# Side-chain replacements in a minibinder against a Phytophthora U2A' family protein

A phenylalanine on a loop of the target lay against two helices of the starting design, a 90-residue minibinder. The target was the U2A'/phosphoprotein 32 family A C-terminal domain-containing protein from Phytophthora, and the sequence used may represent one domain of it.

Target sequence: MVAQDGSSVFTSTTITETTGEAEHEQIQEIEVIFGTFGRIGGNALDKCKNLQKLTMVNCNLEVISNLEPVGASLVHLCLSNQNITRMSGLSSLRQLRHLYLQQNRISRIEGLERFCD

Starting binder: DLHVYIGNELPKDAEGLRKAVAIQLAQKELERLGIKADPKQLYEKMKKGIKLSDDVYKFEVELELDDGRKVKYRIQVDLKTKTVKEKQIN

Predicted structure:
Amino acid sequence: MVAQDGSSVFTSTTITETTGEAEHEQIQEIEVIFGTFGRIGGNALDKCKNLQKLTMVNCNLEVISNLEPVGASLVHLCLSNQNITRMSGLSSLRQLRHLYLQQNRISRIEGLERFCD
Amino acid sequence: DLHVYIGNELPKDAEGLRKAVAIQLAQKELERLGIKADPKQLYEKMKKGIKLSDDVYKFEVELELDDGRKVKYRIQVDLKTKTVKEKQIN
């Protein structure tokens, strides 16, 4: 068991602690600002079937991954002010309308081919 | 259909980033005054404060000075002008 607060992985426990809601399918919005996570854990969002808005700002994310579980519902994604270098892991977000990636280390827009019409 | 921002834009509907920028401005001003403040603490207090407009946040926070004294500040951040007003209120 890690005794240290501010684990480097965003988990399903993080979601319960942040929102106060243990029934993750009831959650429509998650906001975490000034966290300490290097990545989103592989099972973190598995039960968030109705999540519409995910905001993680100043959370030290290094990669975009593991968003597939919210692909049918997520409309708004803000991952600004992190350490992200590549726009990857976004192809599963079929309902996405707003993507905020300001103040990362991304030099060009890429990985959005399925969103172009 | 998809609105994408990757540079340094701060649109009105980027609410999370705007909150973070406001806190960073407040932290920078306090640091200029010789006061170290934890941005997470400032954010938690800003959430309990007042948003006077889309660009203006007002909140109160108790901060510890170098000599151990605890002082309470009223802080107002204006994102449009990027200015911070602070007043000790205890």

All structures and the effects of all replacements were inferred by computation, not measured.

Near that phenylalanine, Phe34, the binder's helices also met target Glu31 and Ile33, while its first strand paired with the target backbone from Arg97 to Gln102. Each variant was made from and compared with the reference, the best design up to that point.

## p.Lys19Gln

Binder Lys19, in the first helix, formed a salt bridge with target Glu31 and rested against Ile33. The p.Lys19Gln variant was predicted to bind far worse and was dropped. Glutamine only grazed those residues, and links from binder Gly7 and Glu15 to target Gln103 and Lys53, respectively, disappeared. Losing the positive charge beside Glu31 probably contributed.

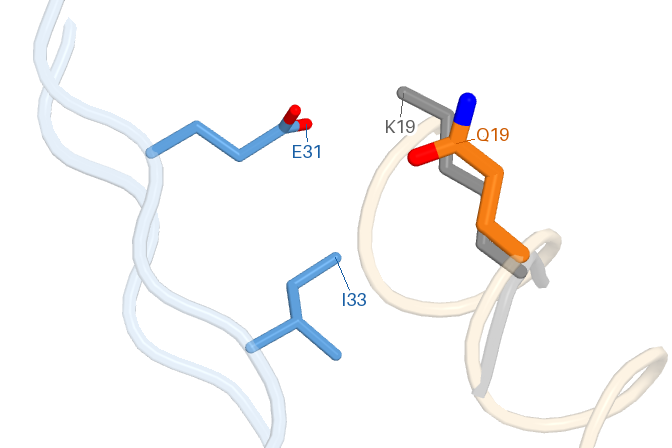
The p.Lys19Gln site, with the old side chain in gray, the new one in orange, and target Glu31 and Ile33 in blue. Here and below, any dashes link polar atoms that lie close in one sampled model; the text goes by what most predictions agree on, which may be fewer bonds.

## p.Lys19Asn + p.Pro39Met

This variant replaced the salt-bridging Lys19 along with binder Pro39, which touched target Phe34 from the second helix. Following these replacements, predicted binding was greatly reduced. Met39 still reached Phe34, but the short, neutral Asn19 lost the bridge, making it the likelier cause.

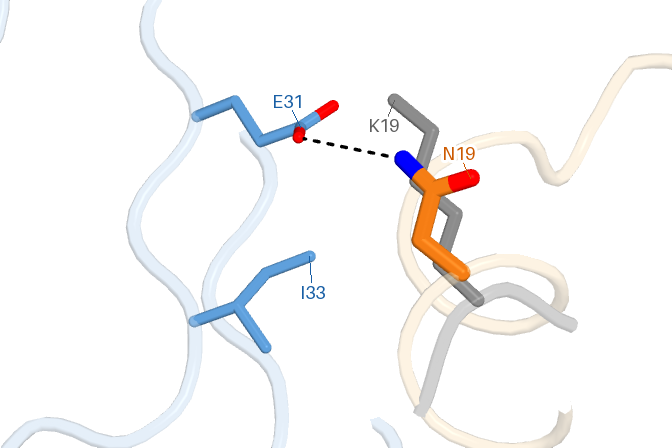
The p.Lys19Asn replacement beside target Glu31 and Ile33.

## p.Gln24Glu

Binder Gln24, in the first helix, made only glancing contact with target Asn58 and Asn81. Computed binding after p.Gln24Glu was essentially unchanged, and the reference stood. Glu24 gained a hydrogen bond to Asn58, perhaps offset by the cost of removing water from a charged group.

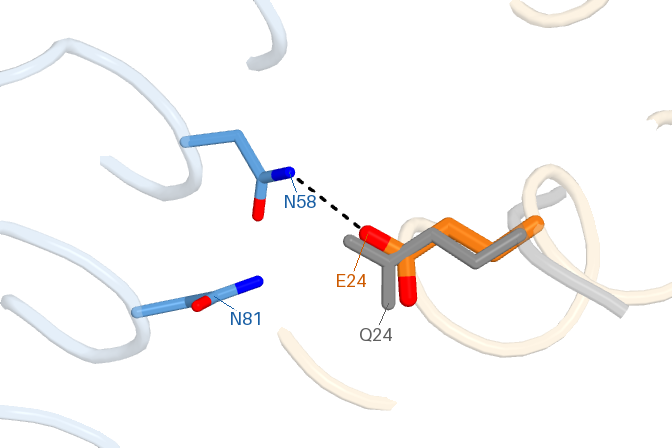
The p.Gln24Glu replacement near target Asn58 and Asn81.

## p.Ala20Leu + p.Tyr43His

Binder Ala20, in the first helix, scarcely reached target Ile33, Phe34, Val57 and Asn58. Binder Tyr43, in the second, hydrogen-bonded to target Glu31 and leaned on Ile33 and Phe34. The double variant was expected to bind far worse and was discarded. It could not be placed reliably on the target, so contacts could not show which replacement was responsible.

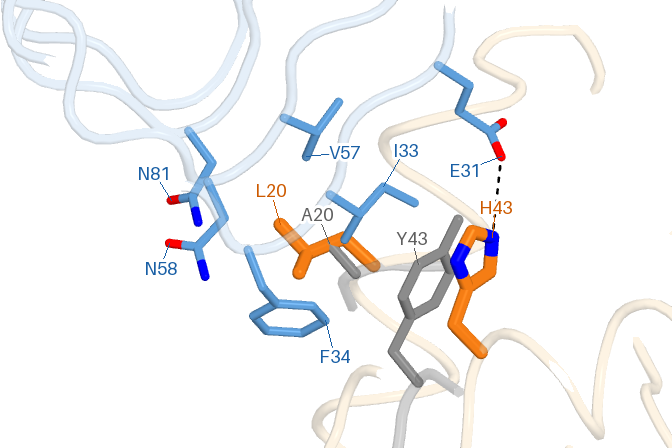
The p.Ala20Leu + p.Tyr43His sites with target Glu31, Ile33, Phe34, Val57 and Asn58.

## p.Leu2Thr + p.Lys19Arg

Binder Leu2, just before the first strand, nestled among target Leu96, Arg97, His98, Leu112 and Phe115, while binder Lys19 paired with target Glu31. Following both replacements, modelled binding was reduced, and neither was kept. Thr2 hydrogen-bonded to the backbone of Leu96 and Phe115 but lost His98 and Leu112. Arg19 kept the salt bridge but no longer touched target Ile33. Poorer packing at either position could explain the decline.

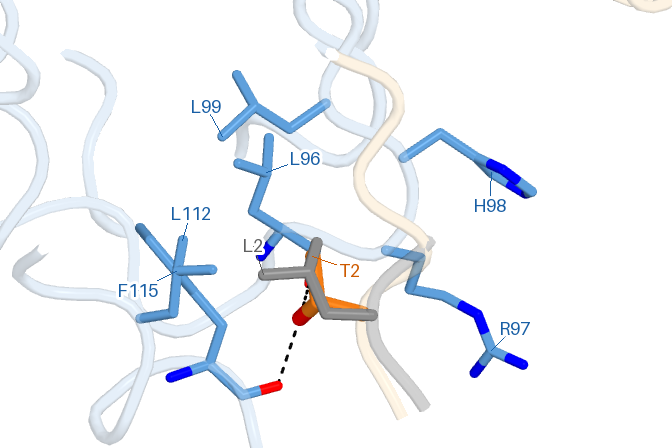
The p.Leu2Thr replacement among target Leu96, Arg97, His98, Leu112 and Phe115.

## p.His3Glu

Binder His3, in the first strand, made backbone hydrogen bonds with target Arg97 and Leu99 and lay against His98. Predicted binding after p.His3Glu improved, and this variant became the reference. Glu3 preserved the backbone pairing and added a hydrogen bond to His98, which apparently outweighed the loss of one between binder Asp13 and target Tyr100.

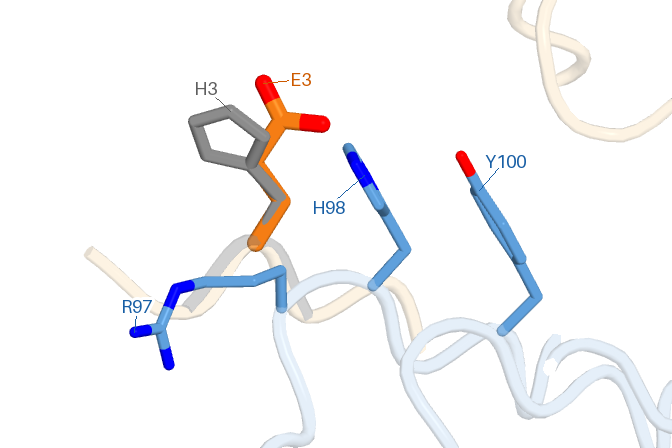
The p.His3Glu replacement with target Arg97, His98 and Tyr100.

## p.Lys19Leu

Binder Lys19 still lay across target Glu31 and Ile33 with its salt bridge intact. The p.Lys19Leu variant was computed to bind far worse and was rejected. Leucine hardly reached either residue, and binder Tyr43 lost contact with target Phe34. Binder Lys47 now bridged to Glu31, but seemingly could not substitute for a charge at position 19.

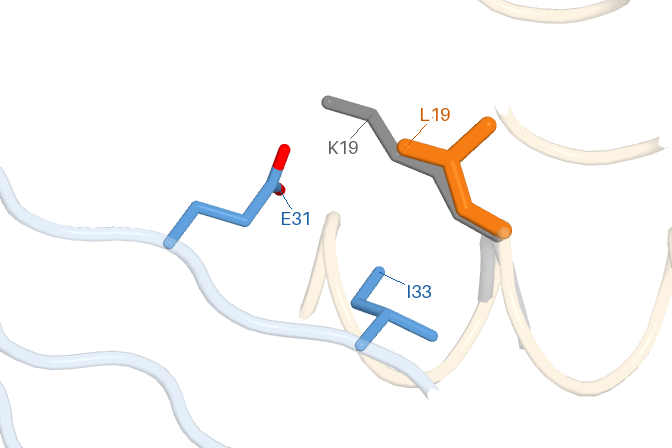
The p.Lys19Leu replacement beside target Glu31 and Ile33.

## p.Asp13Tyr

Binder Asp13, in the loop before the first helix, only brushed target His76 and Tyr100. Following p.Asp13Tyr, predicted binding was about the same, so aspartate stayed. The new ring settled against target His98 and Tyr100, and the contacts did not explain why this brought no benefit.

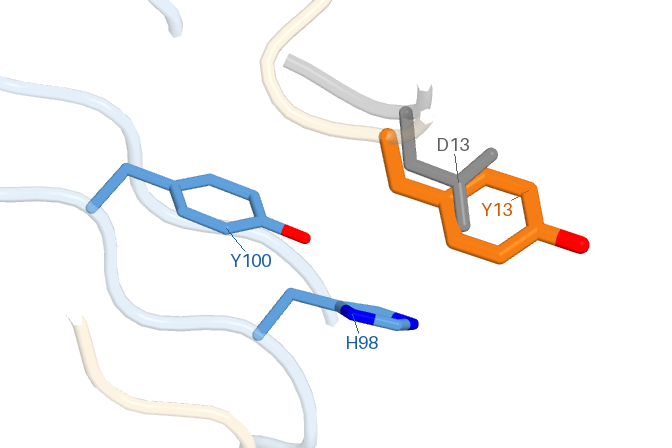
The p.Asp13Tyr replacement near target His98 and Tyr100.

## p.Tyr43Arg

Binder Tyr43 combined a hydrogen bond to target Glu31 with packing against Ile33 and Phe34. Modelled binding after p.Tyr43Arg fell sharply, and tyrosine was retained. No dependable arrangement of the complex emerged. A flexible, charged chain may be a poor substitute for a ring on this hydrophobic patch, even with a glutamate nearby.

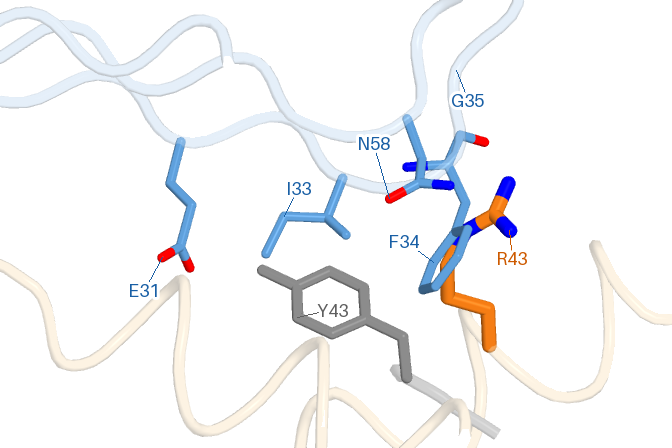
The p.Tyr43Arg variant laid onto the reference pose, near target Glu31, Ile33 and Phe34.

## p.Asn8Gln + p.Lys19Arg

Binder Asn8, in a loop, skimmed target Gln102 and Gln103, while binder Lys19 engaged target Glu31 and Ile33. The double variant was predicted to bind worse and was dropped. Gln8 remained peripheral, and binder Asp13 regained its bond to target Tyr100. Arg19 again kept the salt bridge without lysine's packing, suggesting that shape mattered alongside charge, although arginine was never tried alone here.

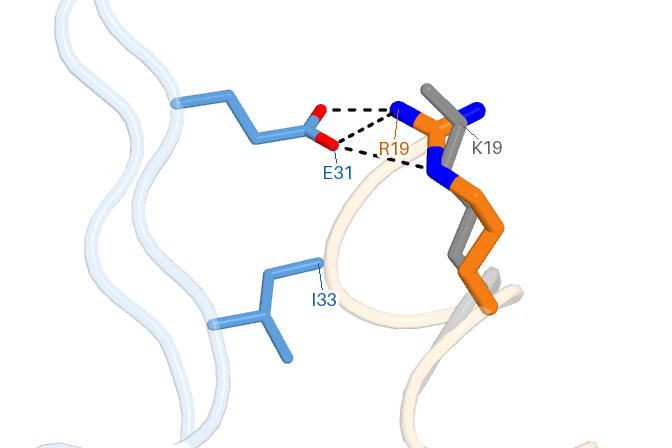
The p.Lys19Arg replacement beside target Glu31 and Ile33.

## p.Asp1Ser + p.Ala20Leu

The binder's terminal Asp1 hardly met target Arg97, and its Ala20 only skirted the surface around target Phe34. Following these replacements, computed binding was enhanced, and both entered the reference. Ser1 stayed marginal, whereas Leu20 pressed against target Phe34, Val57, Asn58 and Asn81, and binder Lys40 regained contact with Phe34. Filling the space beside alanine plausibly helped, though neither replacement was isolated. The result also pointed to p.Tyr43His as the likelier liability in the earlier pairing with leucine.

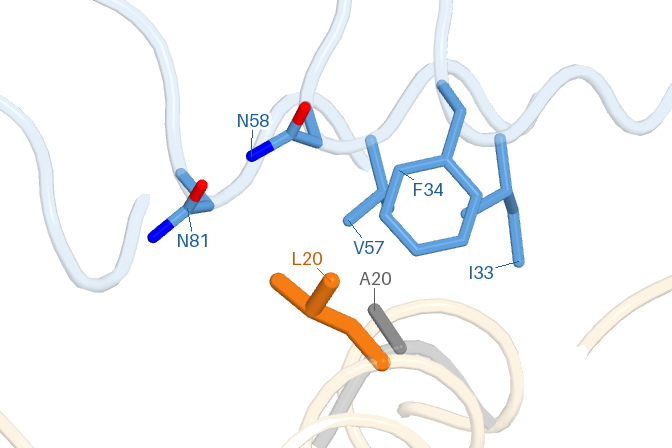
The p.Ala20Leu replacement among target Ile33, Phe34, Val57, Asn58 and Asn81.

## p.Glu3Gln + p.Ile6Phe

Binder Glu3 bonded to target His98 and the adjacent backbone, and binder Ile6, just past the strand, touched target Ile106, Arg108 and Ile109. Expected binding after the two replacements was much weaker, so the reference stood. Gln3 kept the hydrogen bonds. Phe6 reached target Met87 and Leu101 but left Arg108, while binder Leu2 and Val4 both lost target Leu112. The bulkier ring may have shifted the strand, although the lost charge at position 3 could also have mattered.

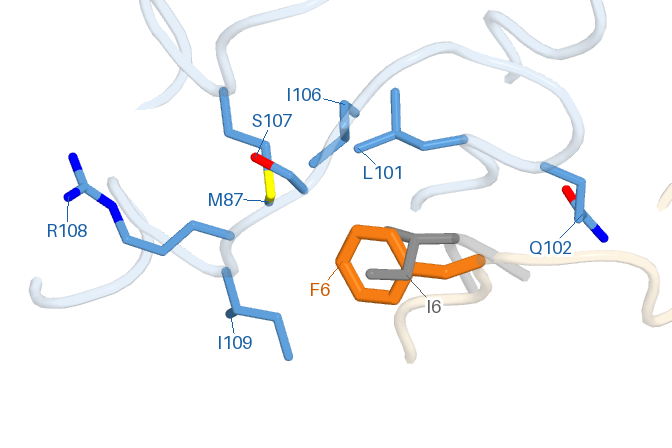
The p.Ile6Phe replacement among target Met87, Leu101, Ile106, Arg108 and Ile109.

## p.Leu17Phe + p.Leu20Phe

In the first helix, binder Leu17 contacted target Ser80 and Gln102, and binder Leu20 covered target Phe34, Val57, Asn58 and Asn81. The double variant was predicted to bind better and became the reference. The rings kept those contacts, with Phe17 adding target Gln103 and Phe20 adding target Ile33. Binder Asn8 also gained a hydrogen bond to Gln103. Broader surface coverage probably helped, but the two contributions could not be separated.

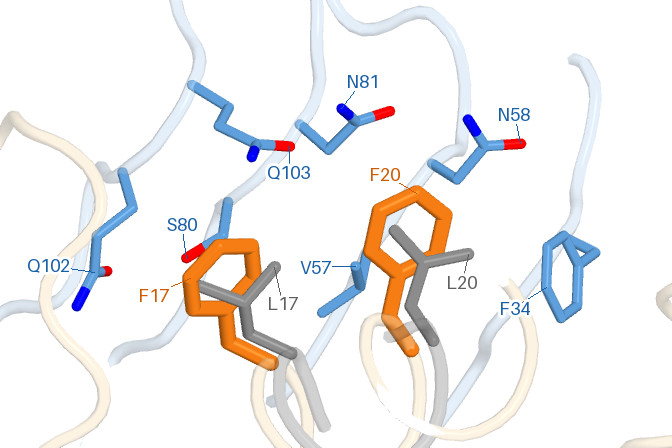
The p.Leu17Phe + p.Leu20Phe sites with target Phe34, Val57, Asn58, Ser80, Asn81, Gln102 and Gln103.

## p.Ala14Val + p.Tyr43Asp

Binder Ala14, in a loop, sat against target Tyr100, and binder Tyr43 spanned target Glu31, Ile33 and Phe34. Following their replacement, modelled binding was greatly reduced, and the variant was discarded. Val14 added target Cys78, but Asp43 retained only Phe34. Removing the ring and placing a negative charge near Glu31 was the more plausible cause.

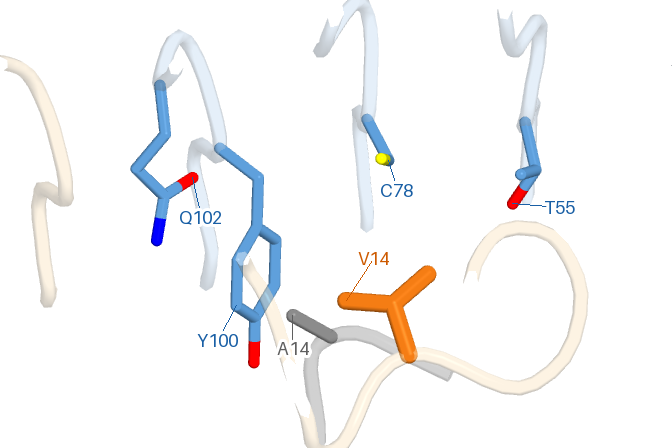
The p.Ala14Val replacement near target Thr55, Cys78, Tyr100 and Gln102.

## p.Asn8Gly + p.Lys19Glu

Binder Asn8 now hydrogen-bonded to target Gln103, and binder Lys19 still paired with target Glu31. Predicted binding after these replacements dropped steeply, and neither was kept. The binder's position was too uncertain to assign contacts. Repulsion between Glu19 and target Glu31 would fit the other results at this position, though glycine may also have loosened the loop.

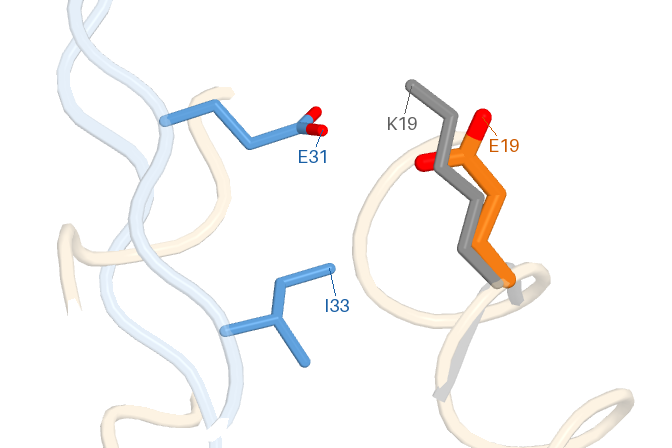
The p.Lys19Glu site beside target Glu31 and Ile33, with the variant laid onto the reference pose.

## p.Ala14Thr + p.Phe17Pro

Binder Ala14 touched target Tyr100, while binder Phe17 lay over target Ser80, Gln102 and Gln103. The double variant was computed to bind far worse and was rejected. Thr14 kept its contact, but Pro17 exchanged the ring's partners for target Val57 and Cys78. Proline covers less surface and lacks a backbone amide hydrogen, so it may have both weakened packing and disturbed the helix.

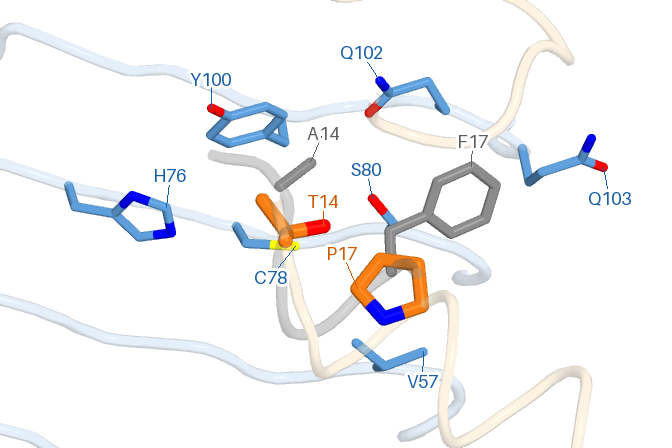
The p.Ala14Thr + p.Phe17Pro sites with target Val57, Cys78, Ser80, Tyr100, Gln102 and Gln103.

## p.Asp1Ser + p.His3Glu + p.Leu17Phe + p.Ala20Phe

The best design overall carried these four replacements. Its interface was modelled with confidence, and it was predicted to bind far better than the starting design.

Final binder: SLEVYIGNELPKDAEGFRKFVAIQLAQKELERLGIKADPKQLYEKMKKGIKLSDDVYKFEVELELDDGRKVKYRIQVDLKTKTVKEKQIN

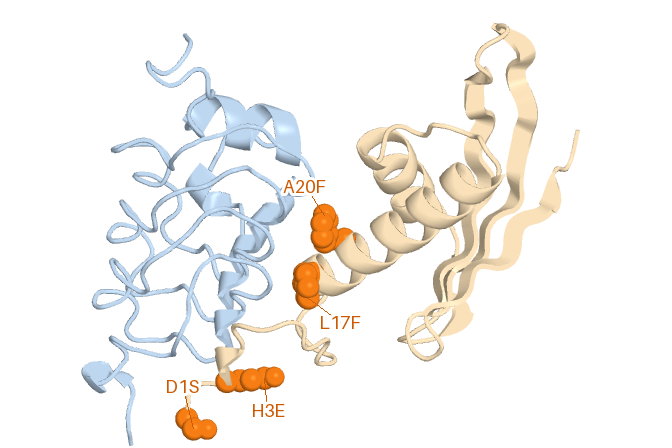
The final complex, with the target in pale blue, the binder in pale orange and side chains that differ from the start as orange spheres.

Along the target backbone from Arg97 to Leu101, the predictions favored a paired binder strand, with aliphatic side chains at positions 2, 4 and 6 and a glutamate at 3 bonding to target His98. In the helices, they favored lysine at 19 opposite target Glu31, tyrosine at 43 across target Glu31, Ile33 and Phe34, and large hydrophobic residues at 17 and 20, best as a pair of phenylalanines.

The predictions disfavored every variant that replaced binder Lys19 or Tyr43, with arginine at 19 the least costly. Threonine at 2, phenylalanine at 6 and proline at 17 were also suspect, though each was tried only alongside another replacement. Extra contacts at binder positions 13 and 24 brought no predicted gain.